Mutations in a minibinder against a putative thioredoxin

The target is a putative thioredoxin from Jenstvirus jenst.

Target sequence: MQVLNFLDTRCSPCKQLTLKLEKIAEARGLTIEEIDIEQNPSLAEKHSVMSVPTVVLVKAEVEVGRFVGDQPEAVIAAHVDQALNT

Starting binder sequence: GRRLPDVRPDRVRSREDAVRALRTAIDAAERQGERETARQLRAMLAGLQQGNFVPIWWVQPILRKALRILRAN

All structures and outcomes here are computed predictions, not laboratory measurements.

1. The starting design serves as the reference for R13E/Q50R/N52L. Binder Arg13 and Gln50 have no steady contact with the target, while loop residue Asn52 grazes target Ser51, Val52, Pro53, Val68 and Gly69. As for this variant, the binder ends up binding worse in the prediction, and the reference stays. No reliable bound arrangement emerges, and the loss cannot be assigned to any one mutation.

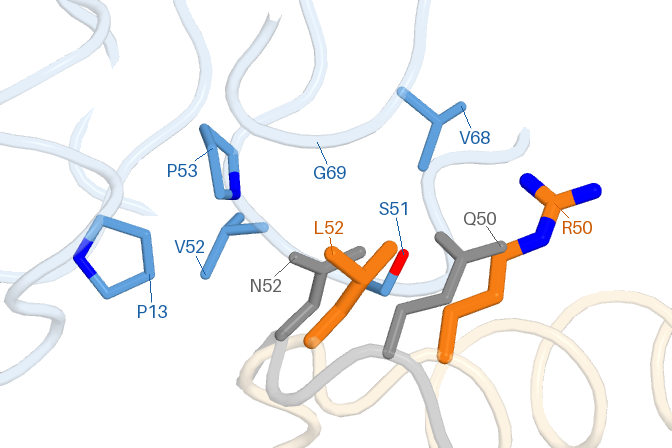
N52L and Q50R, with old side chains in gray, new ones in orange, and target residues including Ser51, Val52 and Val68 in blue. Here and below, any dashes link polar atoms that lie close in one sampled model; the text follows the consensus of the predictions, so the two can differ.

2. M44W/F53Y alters binder Met44, which rests on target Met50, and Phe53, which lies against target Asp8, Cys11, Ile37 and Val52 and shares a backbone hydrogen bond with that valine. In this variant, the predicted interaction is greatly weakened, and both mutations are dropped. The binder cannot be placed with confidence. Both side chains grow, so crowding at either site is a possible cause.

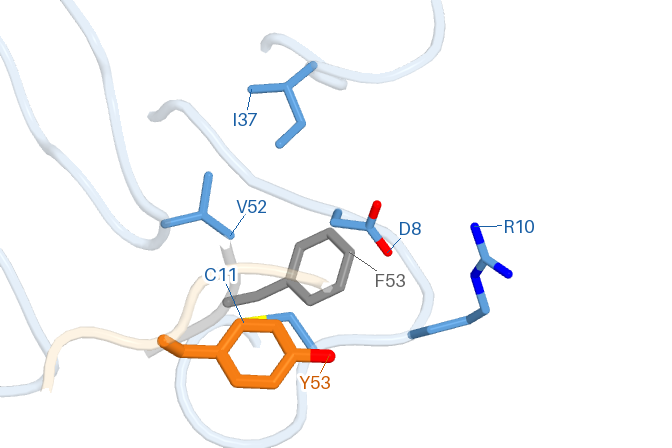
F53Y beside target Asp8, Arg10, Cys11, Ile37 and Val52.

3. Q49E puts a negative charge on the binder's second helix, replacing a glutamine that makes no lasting contact with the target. Q49E is likely an improvement in predicted binding, and the variant becomes the reference. Glu49 does not engage the target either, so the contacts leave the gain unexplained.

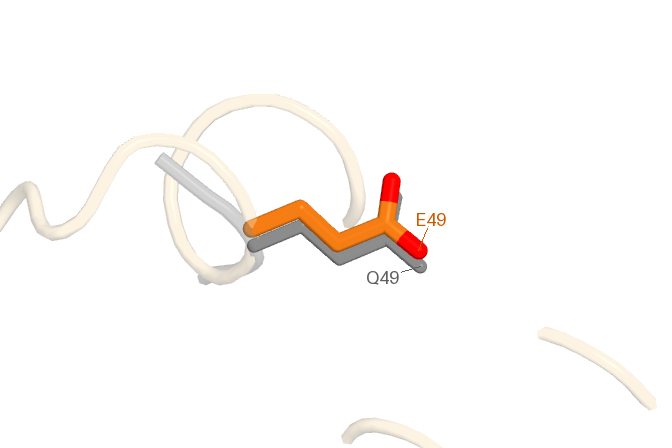
Q49E on the binder, with no target residue near enough to draw.

4. E36R/F53H/P61L changes binder Phe53, at the target's Asp8 and Cys11 patch, along with the helical residues Glu36 and Pro61, which have no steady partners on the target. Modelled in complex, this variant is seemingly a stronger binder, and all three mutations are carried forward. His53 gives up target Ile37 but keeps the other contacts and adds a hydrogen bond to Asp8. Arg36 brushes target Glu45, Lys46 and Ser48, while Leu61 stays out of contact. Binder Gln40 gains a hydrogen bond to target Ser48, and binder Trp57 and Trp58 meet target Ile37 and Pro41, respectively. A polar ring may suit Asp8, and a positive charge may suit Glu45, but neither effect is isolated.

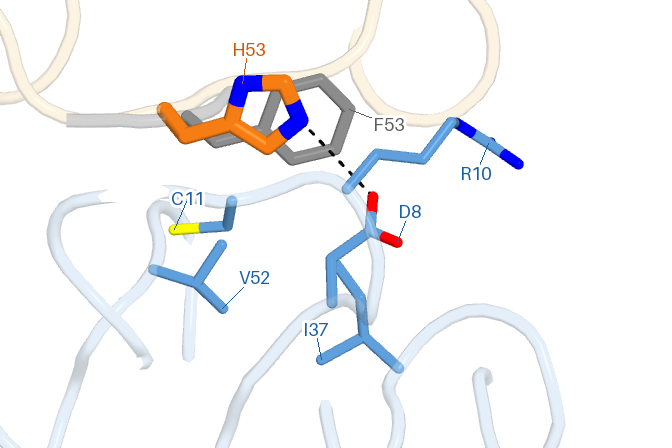
F53H among target Asp8, Arg10, Cys11, Ile37 and Val52.

5. Q40W/H53F/W58E restores the binder's phenylalanine beside target Asp8 and replaces Gln40, which touches target Ser48 and Met50. It also removes Trp58, which lies against target Ile37, Pro41, Ala44, Glu45 and Met50 and hydrogen-bonds to the Val49 backbone. Given these mutations, the variant is expected to fall far short of the reference in binding. It has no dependable pose. Placing a carboxylate on a largely nonpolar patch near target Glu45 is plausibly costly, though the other mutations may contribute.

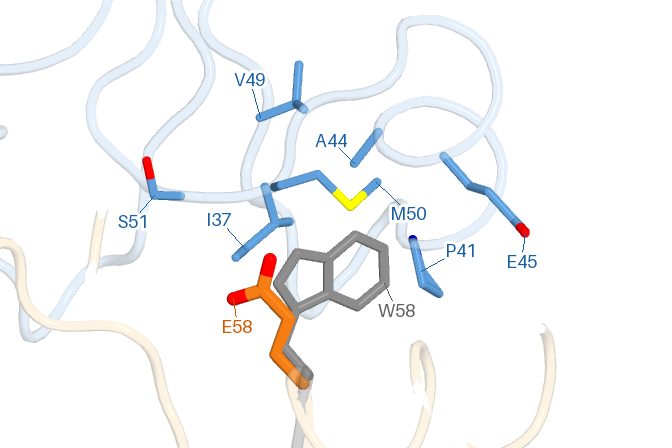
W58E, laid onto the reference pose, with target Ile37, Pro41, Glu45 and Met50.

6. P5R/N52L alters two binder loop residues: Pro5, with no steady target contact, and Asn52, which skims target Ser51, Val52, Val68 and Gly69. As for this pair, the binder ends up with better predicted binding and becomes the reference. Leu52 settles against target Ser51, while Arg5 finds no partner. Target Glu45 trades its salt bridge with binder Lys65 for one with Arg36, and gains hydrogen bonds from Arg36 and Gln40. This network may underlie the gain, but neither mutation can be credited alone. N52L also appears in variant 1, so a losing combination need not condemn each of its members.

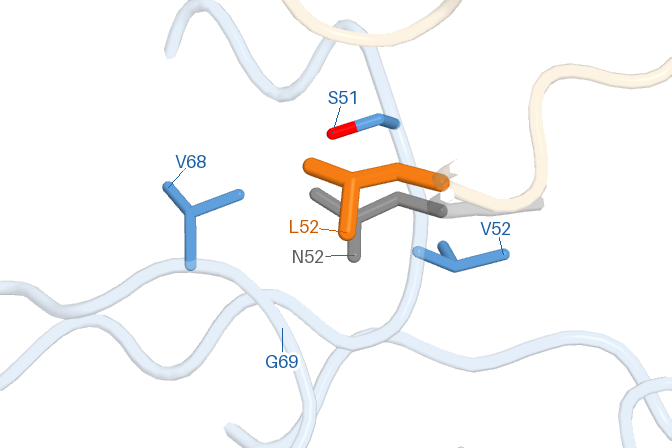
N52L near target Ser51, Val52, Val68 and Gly69.

7. R36F replaces the binder arginine that forms a salt bridge with target Glu45 and hydrogen-bonds to the backbone of Glu45 and Lys46. In the R36F variant, the modelled interaction is weakened, so arginine stays. Phe36 only grazes target Ser48, binder Gln40 loses its bonds to Glu45, and binder Lys65 resumes its salt bridge. A phenyl ring offers neither charge nor hydrogen-bond donors, and the lysine apparently cannot compensate.

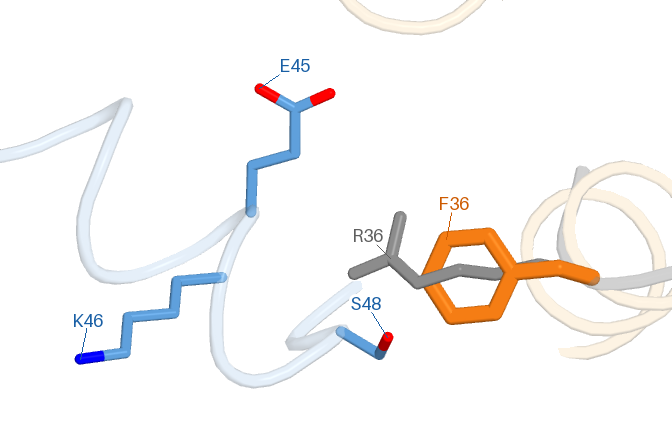
R36F facing target Glu45, Lys46 and Ser48.

8. W57Y exchanges aromatic rings on the binder's third helix, where Trp57 leans on target Ile37 and Glu38. W57Y is likely a setback for predicted binding and is not kept. Tyr57 retains both partners and adds a hydrogen bond to target Asp8, but binder Arg36 and Gln40 lose bonds to target Glu45. The smaller ring may seat the binder differently, gaining a local bond at the expense of distant ones.

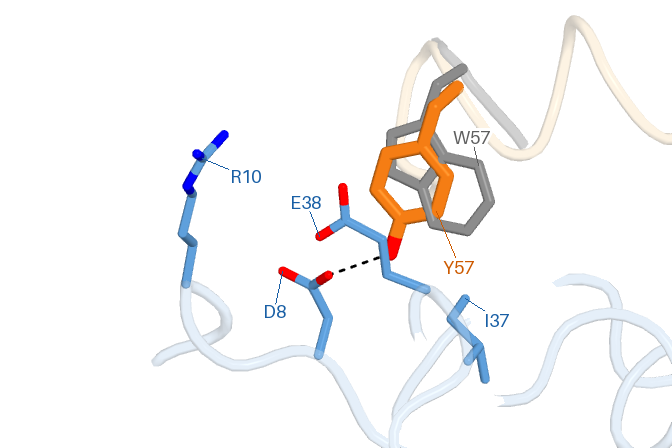
W57Y with target Asp8, Arg10, Ile37 and Glu38.

9. Q40V/M44Y changes two binder residues that flank target Met50, with Gln40 also hydrogen-bonding to target Glu45 and Ser48. Modelled with the target, the variant is seemingly a much weaker binder and is set aside. Its placement is uncertain. Valine cannot supply glutamine's side-chain hydrogen bonds, and a rigid tyrosine may fit poorly where flexible methionine sits.

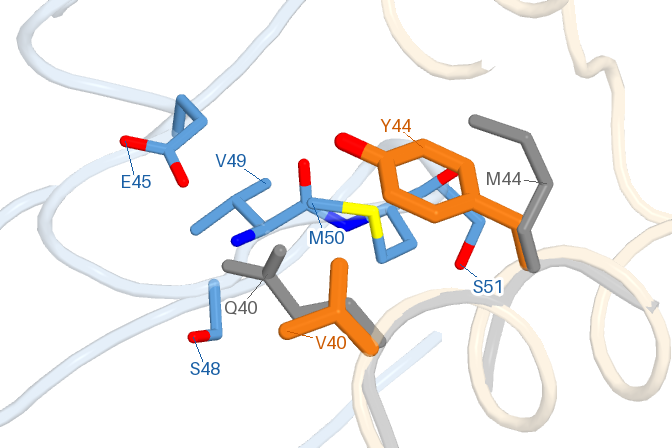
Q40V/M44Y, laid onto the reference pose, near target Glu45, Ser48 and Met50.

10. W58I/I62K replaces binder Trp58, which spans the target surface between Ile37 and Met50, and Ile62, which touches target Glu45 and Met50. Given this pair, the variant is expected to bind far less well than the reference. No convincing complex forms. Lysine could in principle pair with Glu45, but the loss of nonpolar surface at both positions probably outweighs any such attraction.

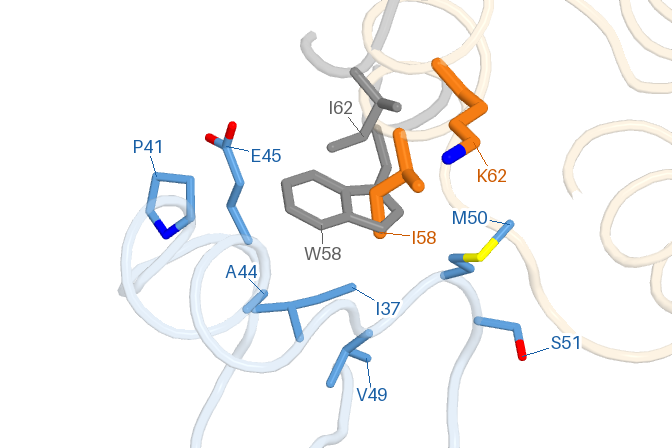
W58I/I62K with target residues including Ile37, Glu45, Val49 and Met50.

11. L52E/W58Y/I62V puts smaller side chains at the same two binder positions beside target Met50, and replaces Leu52, which touches target Ser51. As for this combination, the binder ends up binding far worse in the prediction, and the reference holds. Glu52 hydrogen-bonds to target Ser51 and reaches Val68. Tyr58 keeps the bond to the target's Val49 backbone but loses Pro41, Ala44 and Glu45, and Val62 falls out of contact. Binder Arg36 and Gln40 also lose bonds to Glu45. Even conservative replacements may leave this surface too thinly covered, although the new charge could share the blame.

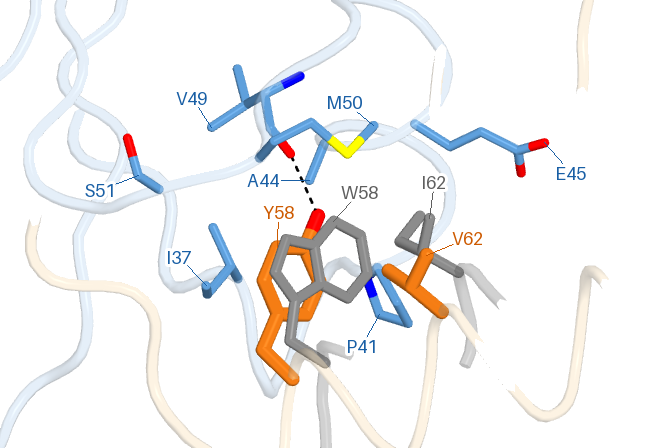
W58Y and I62V with target Ile37, Pro41, Ala44, Glu45, Val49 and Met50.

12. Q40M/A43H/V54A alters binder Gln40, bonded to target Glu45 and Ser48, together with Ala43, against target Met50, and Val54, against target Ser51. In this variant, the computed interaction is sharply weakened, and nothing is retained. With no trustworthy pose, lost hydrogen bonds at position 40, crowding at 43 and reduced packing at 54 all remain possible explanations.

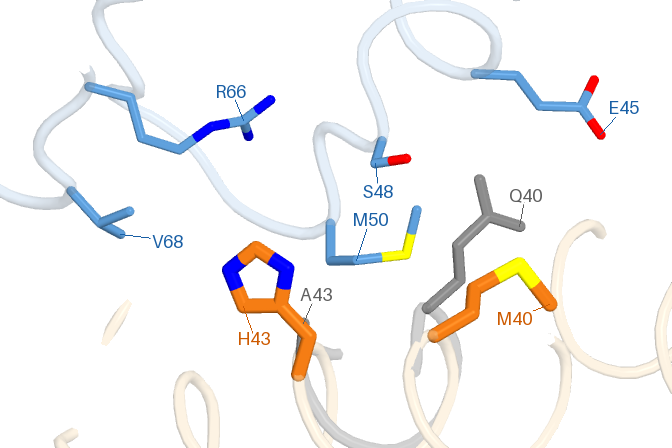
Q40M and A43H near target Glu45, Ser48, Met50, Arg66 and Val68.

13. Q40R/A43R/H53G installs arginines at two binder positions bordering target Met50 and removes the ring that meets target Asp8, Cys11 and Val52. The combination is likely a step back in predicted binding and is discarded. Arg40 forms a salt bridge with target Glu45 as binder Arg36 loses its own. Arg43 bonds to the target's Ser48 backbone but approaches the like charge of target Arg66. Gly53 keeps only the backbone bond to target Val52. The new polar contacts seem insufficient to offset the repulsion and the missing ring.

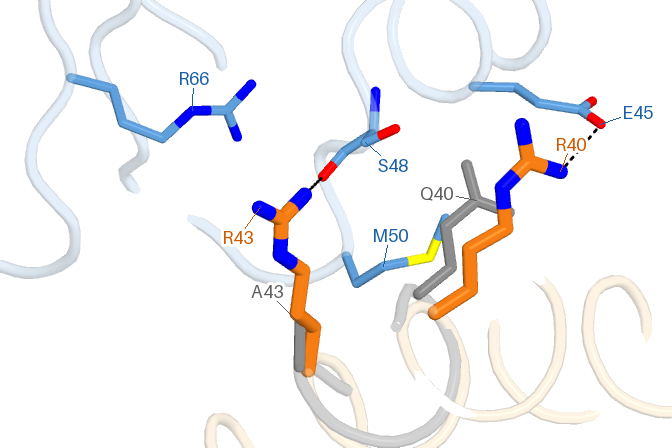
Q40R and A43R beside target Glu45, Ser48, Met50 and Arg66.

14. W57R substitutes a flexible cation for the binder ring that covers target Ile37 and Glu38. The W57R variant, modelled in complex, is seemingly a far weaker binder, so tryptophan remains. Arg57 makes a salt bridge with Glu38 but abandons Ile37, and binder Arg36 and Gln40 again lose bonds to target Glu45. An ion pair, which must compete with water, appears to be a poor substitute for broad packing here.

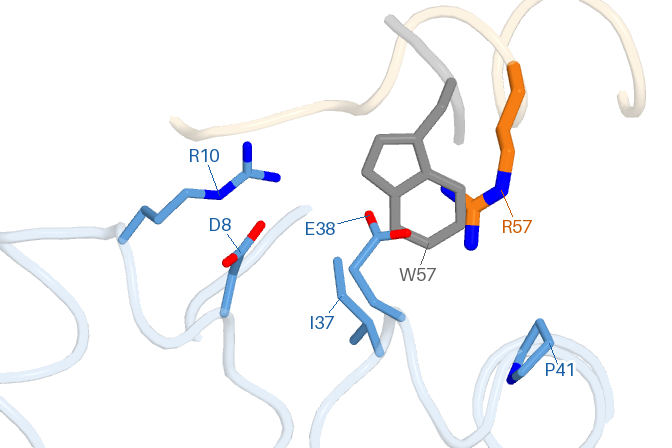
W57R with target Ile37, Glu38 and their neighbours.

15. H53M/K65H replaces binder His53, hydrogen-bonded to target Asp8, and Lys65, in only glancing contact with target Glu45. Given H53M/K65H, the variant is expected to fall short of the reference in binding. Met53 keeps the packing and backbone bond and reaches target Arg10, but lacks the Asp8 hydrogen bond. His65 has no steady partner. Binder Trp58 shifts from target Pro41, Ala44 and Glu45 toward Val49, Ser51 and Val52. The missing bond or this shift may explain the loss.

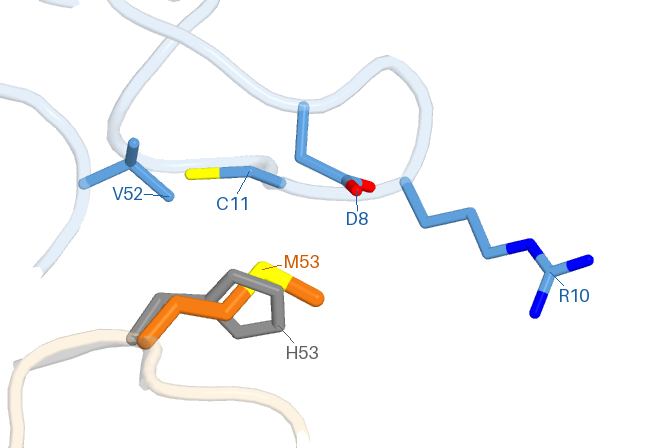
H53M among target Asp8, Arg10, Cys11 and Val52.

16. Q40D/M44F returns to binder Gln40, the partner of target Glu45 and Ser48, and Met44, the neighbour of target Met50. In this variant, the predicted interaction is much weakened, and the reference is unchanged. The binder finds no well-defined position. Aspartate might repel Glu45, and phenylalanine might crowd Met50, as the other aromatic replacements of Met44 may do.

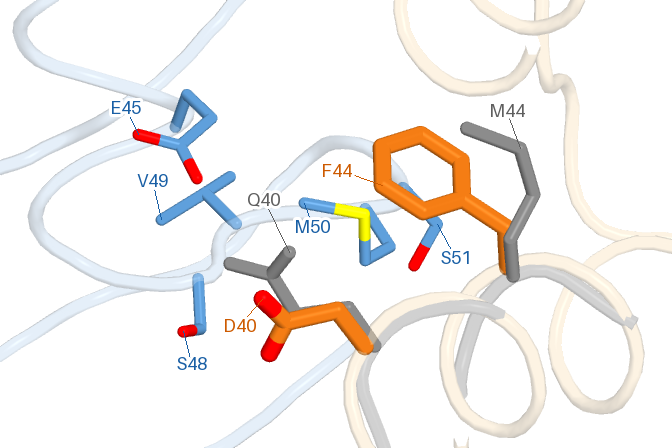
Q40D/M44F, laid onto the reference pose, with target Glu45, Ser48 and Met50.

17. A43E lengthens and charges the small binder side chain that sits against target Met50. A43E is likely a major setback for predicted binding, and alanine stays. Glu43 still touches Met50, but binder Arg36 and Gln40 lose bonds to target Glu45, which pairs with binder Lys65 instead. Added bulk or charge beside the nonpolar methionine may displace the binder's second helix.

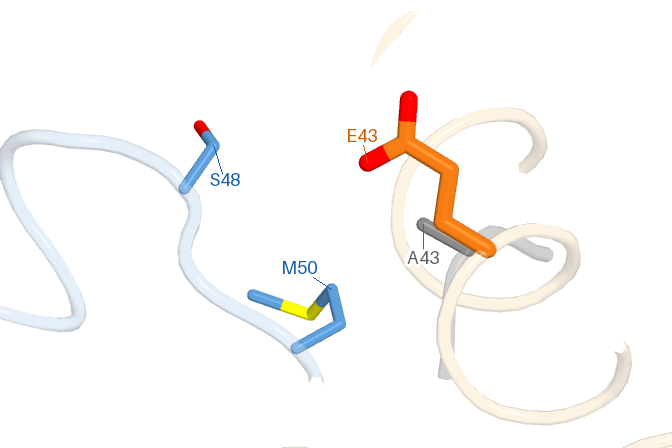
A43E next to target Ser48 and Met50.

18. W58I alone removes the binder indole that contacts target Ile37, Pro41, Ala44, Glu45 and Met50 and bonds to the Val49 backbone. Modelled with the target, this variant is seemingly a much weaker binder and is not adopted. No secure pose is found. The mutation is thus damaging even without I62K, presumably because isoleucine, though hydrophobic, has neither the reach nor the ring NH of tryptophan.

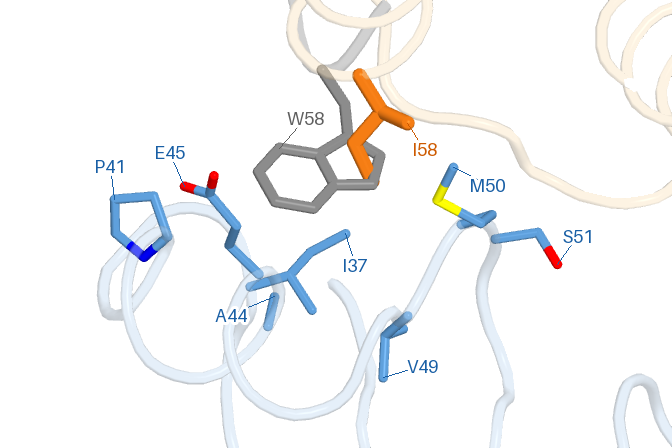
W58I amid target Ile37, Pro41, Ala44, Glu45, Val49 and Met50.

19. H53E/V54R charges adjacent binder loop positions, where His53 bonds to target Asp8 and Val54 rests on target Ser51. Given these mutations, the variant is expected to trail the reference in binding by a wide margin. The complex cannot be modelled confidently. Repulsion between Glu53 and target Asp8 is a reasonable inference, although the long Arg54 may also disturb the loop.

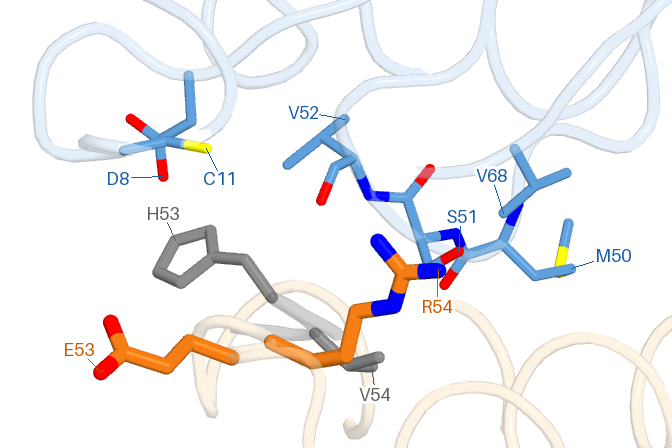
H53E/V54R, laid onto the reference pose, near target Asp8, Cys11, Ser51 and Val52.

The best design overall is variant 6, which carries P5R/E36R/Q49E/N52L/F53H/P61L. It is predicted to bind far better than the starting design, and its interface is modelled with confidence.

Final binder sequence: GRRLRDVRPDRVRSREDAVRALRTAIDAAERQGERRTARQLRAMLAGLEQGLHVPIWWVQLILRKALRILRAN

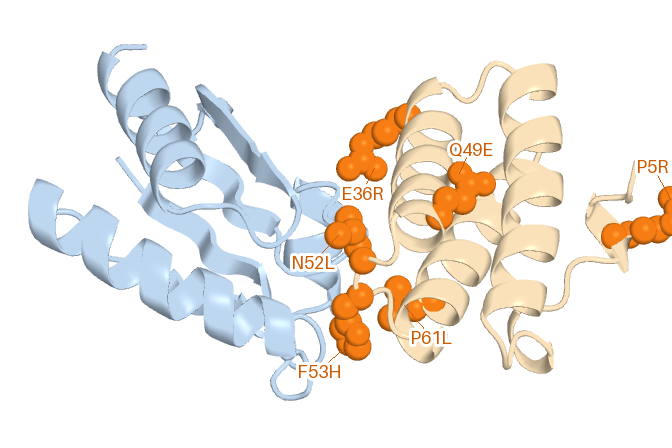
The whole final complex, with the target in pale blue, the binder in pale orange, and side chains that differ from the start as orange spheres.

The predictions favor a binder that covers the nonpolar surface around target Ile37 and Met50. Tryptophan is preferred at binder positions 57 and 58, with Trp58 combining broad packing and a hydrogen bond to the target backbone. Binder Ala43, Met44 and Ile62 complete the surroundings of Met50, suggesting a small side chain at 43, a flexible nonpolar one at 44 and a branched one of sufficient length at 62, although the last two are changed only in combinations.

On either side, the predictions favor matched polar groups. Binder Arg36 and Gln40 supply a positive charge and hydrogen bonds to the target stretch from Glu45 to Ser48. In the binder loop, His53 bonds to target Asp8 while its backbone pairs with target Val52, and the flanking Leu52 and Val54 rest on target Ser51.

The predictions disfavor shrinking either tryptophan, phenylalanine at 36 and glutamate at 43. Less directly, they argue against aromatic rings at 44 and acids at 40, 53 or 58, all close to target carboxylates. They also caution against judging a mutation by a new hydrogen bond or salt bridge alone, since several variants gain one locally, loosen the network around target Glu45, and are predicted to bind worse.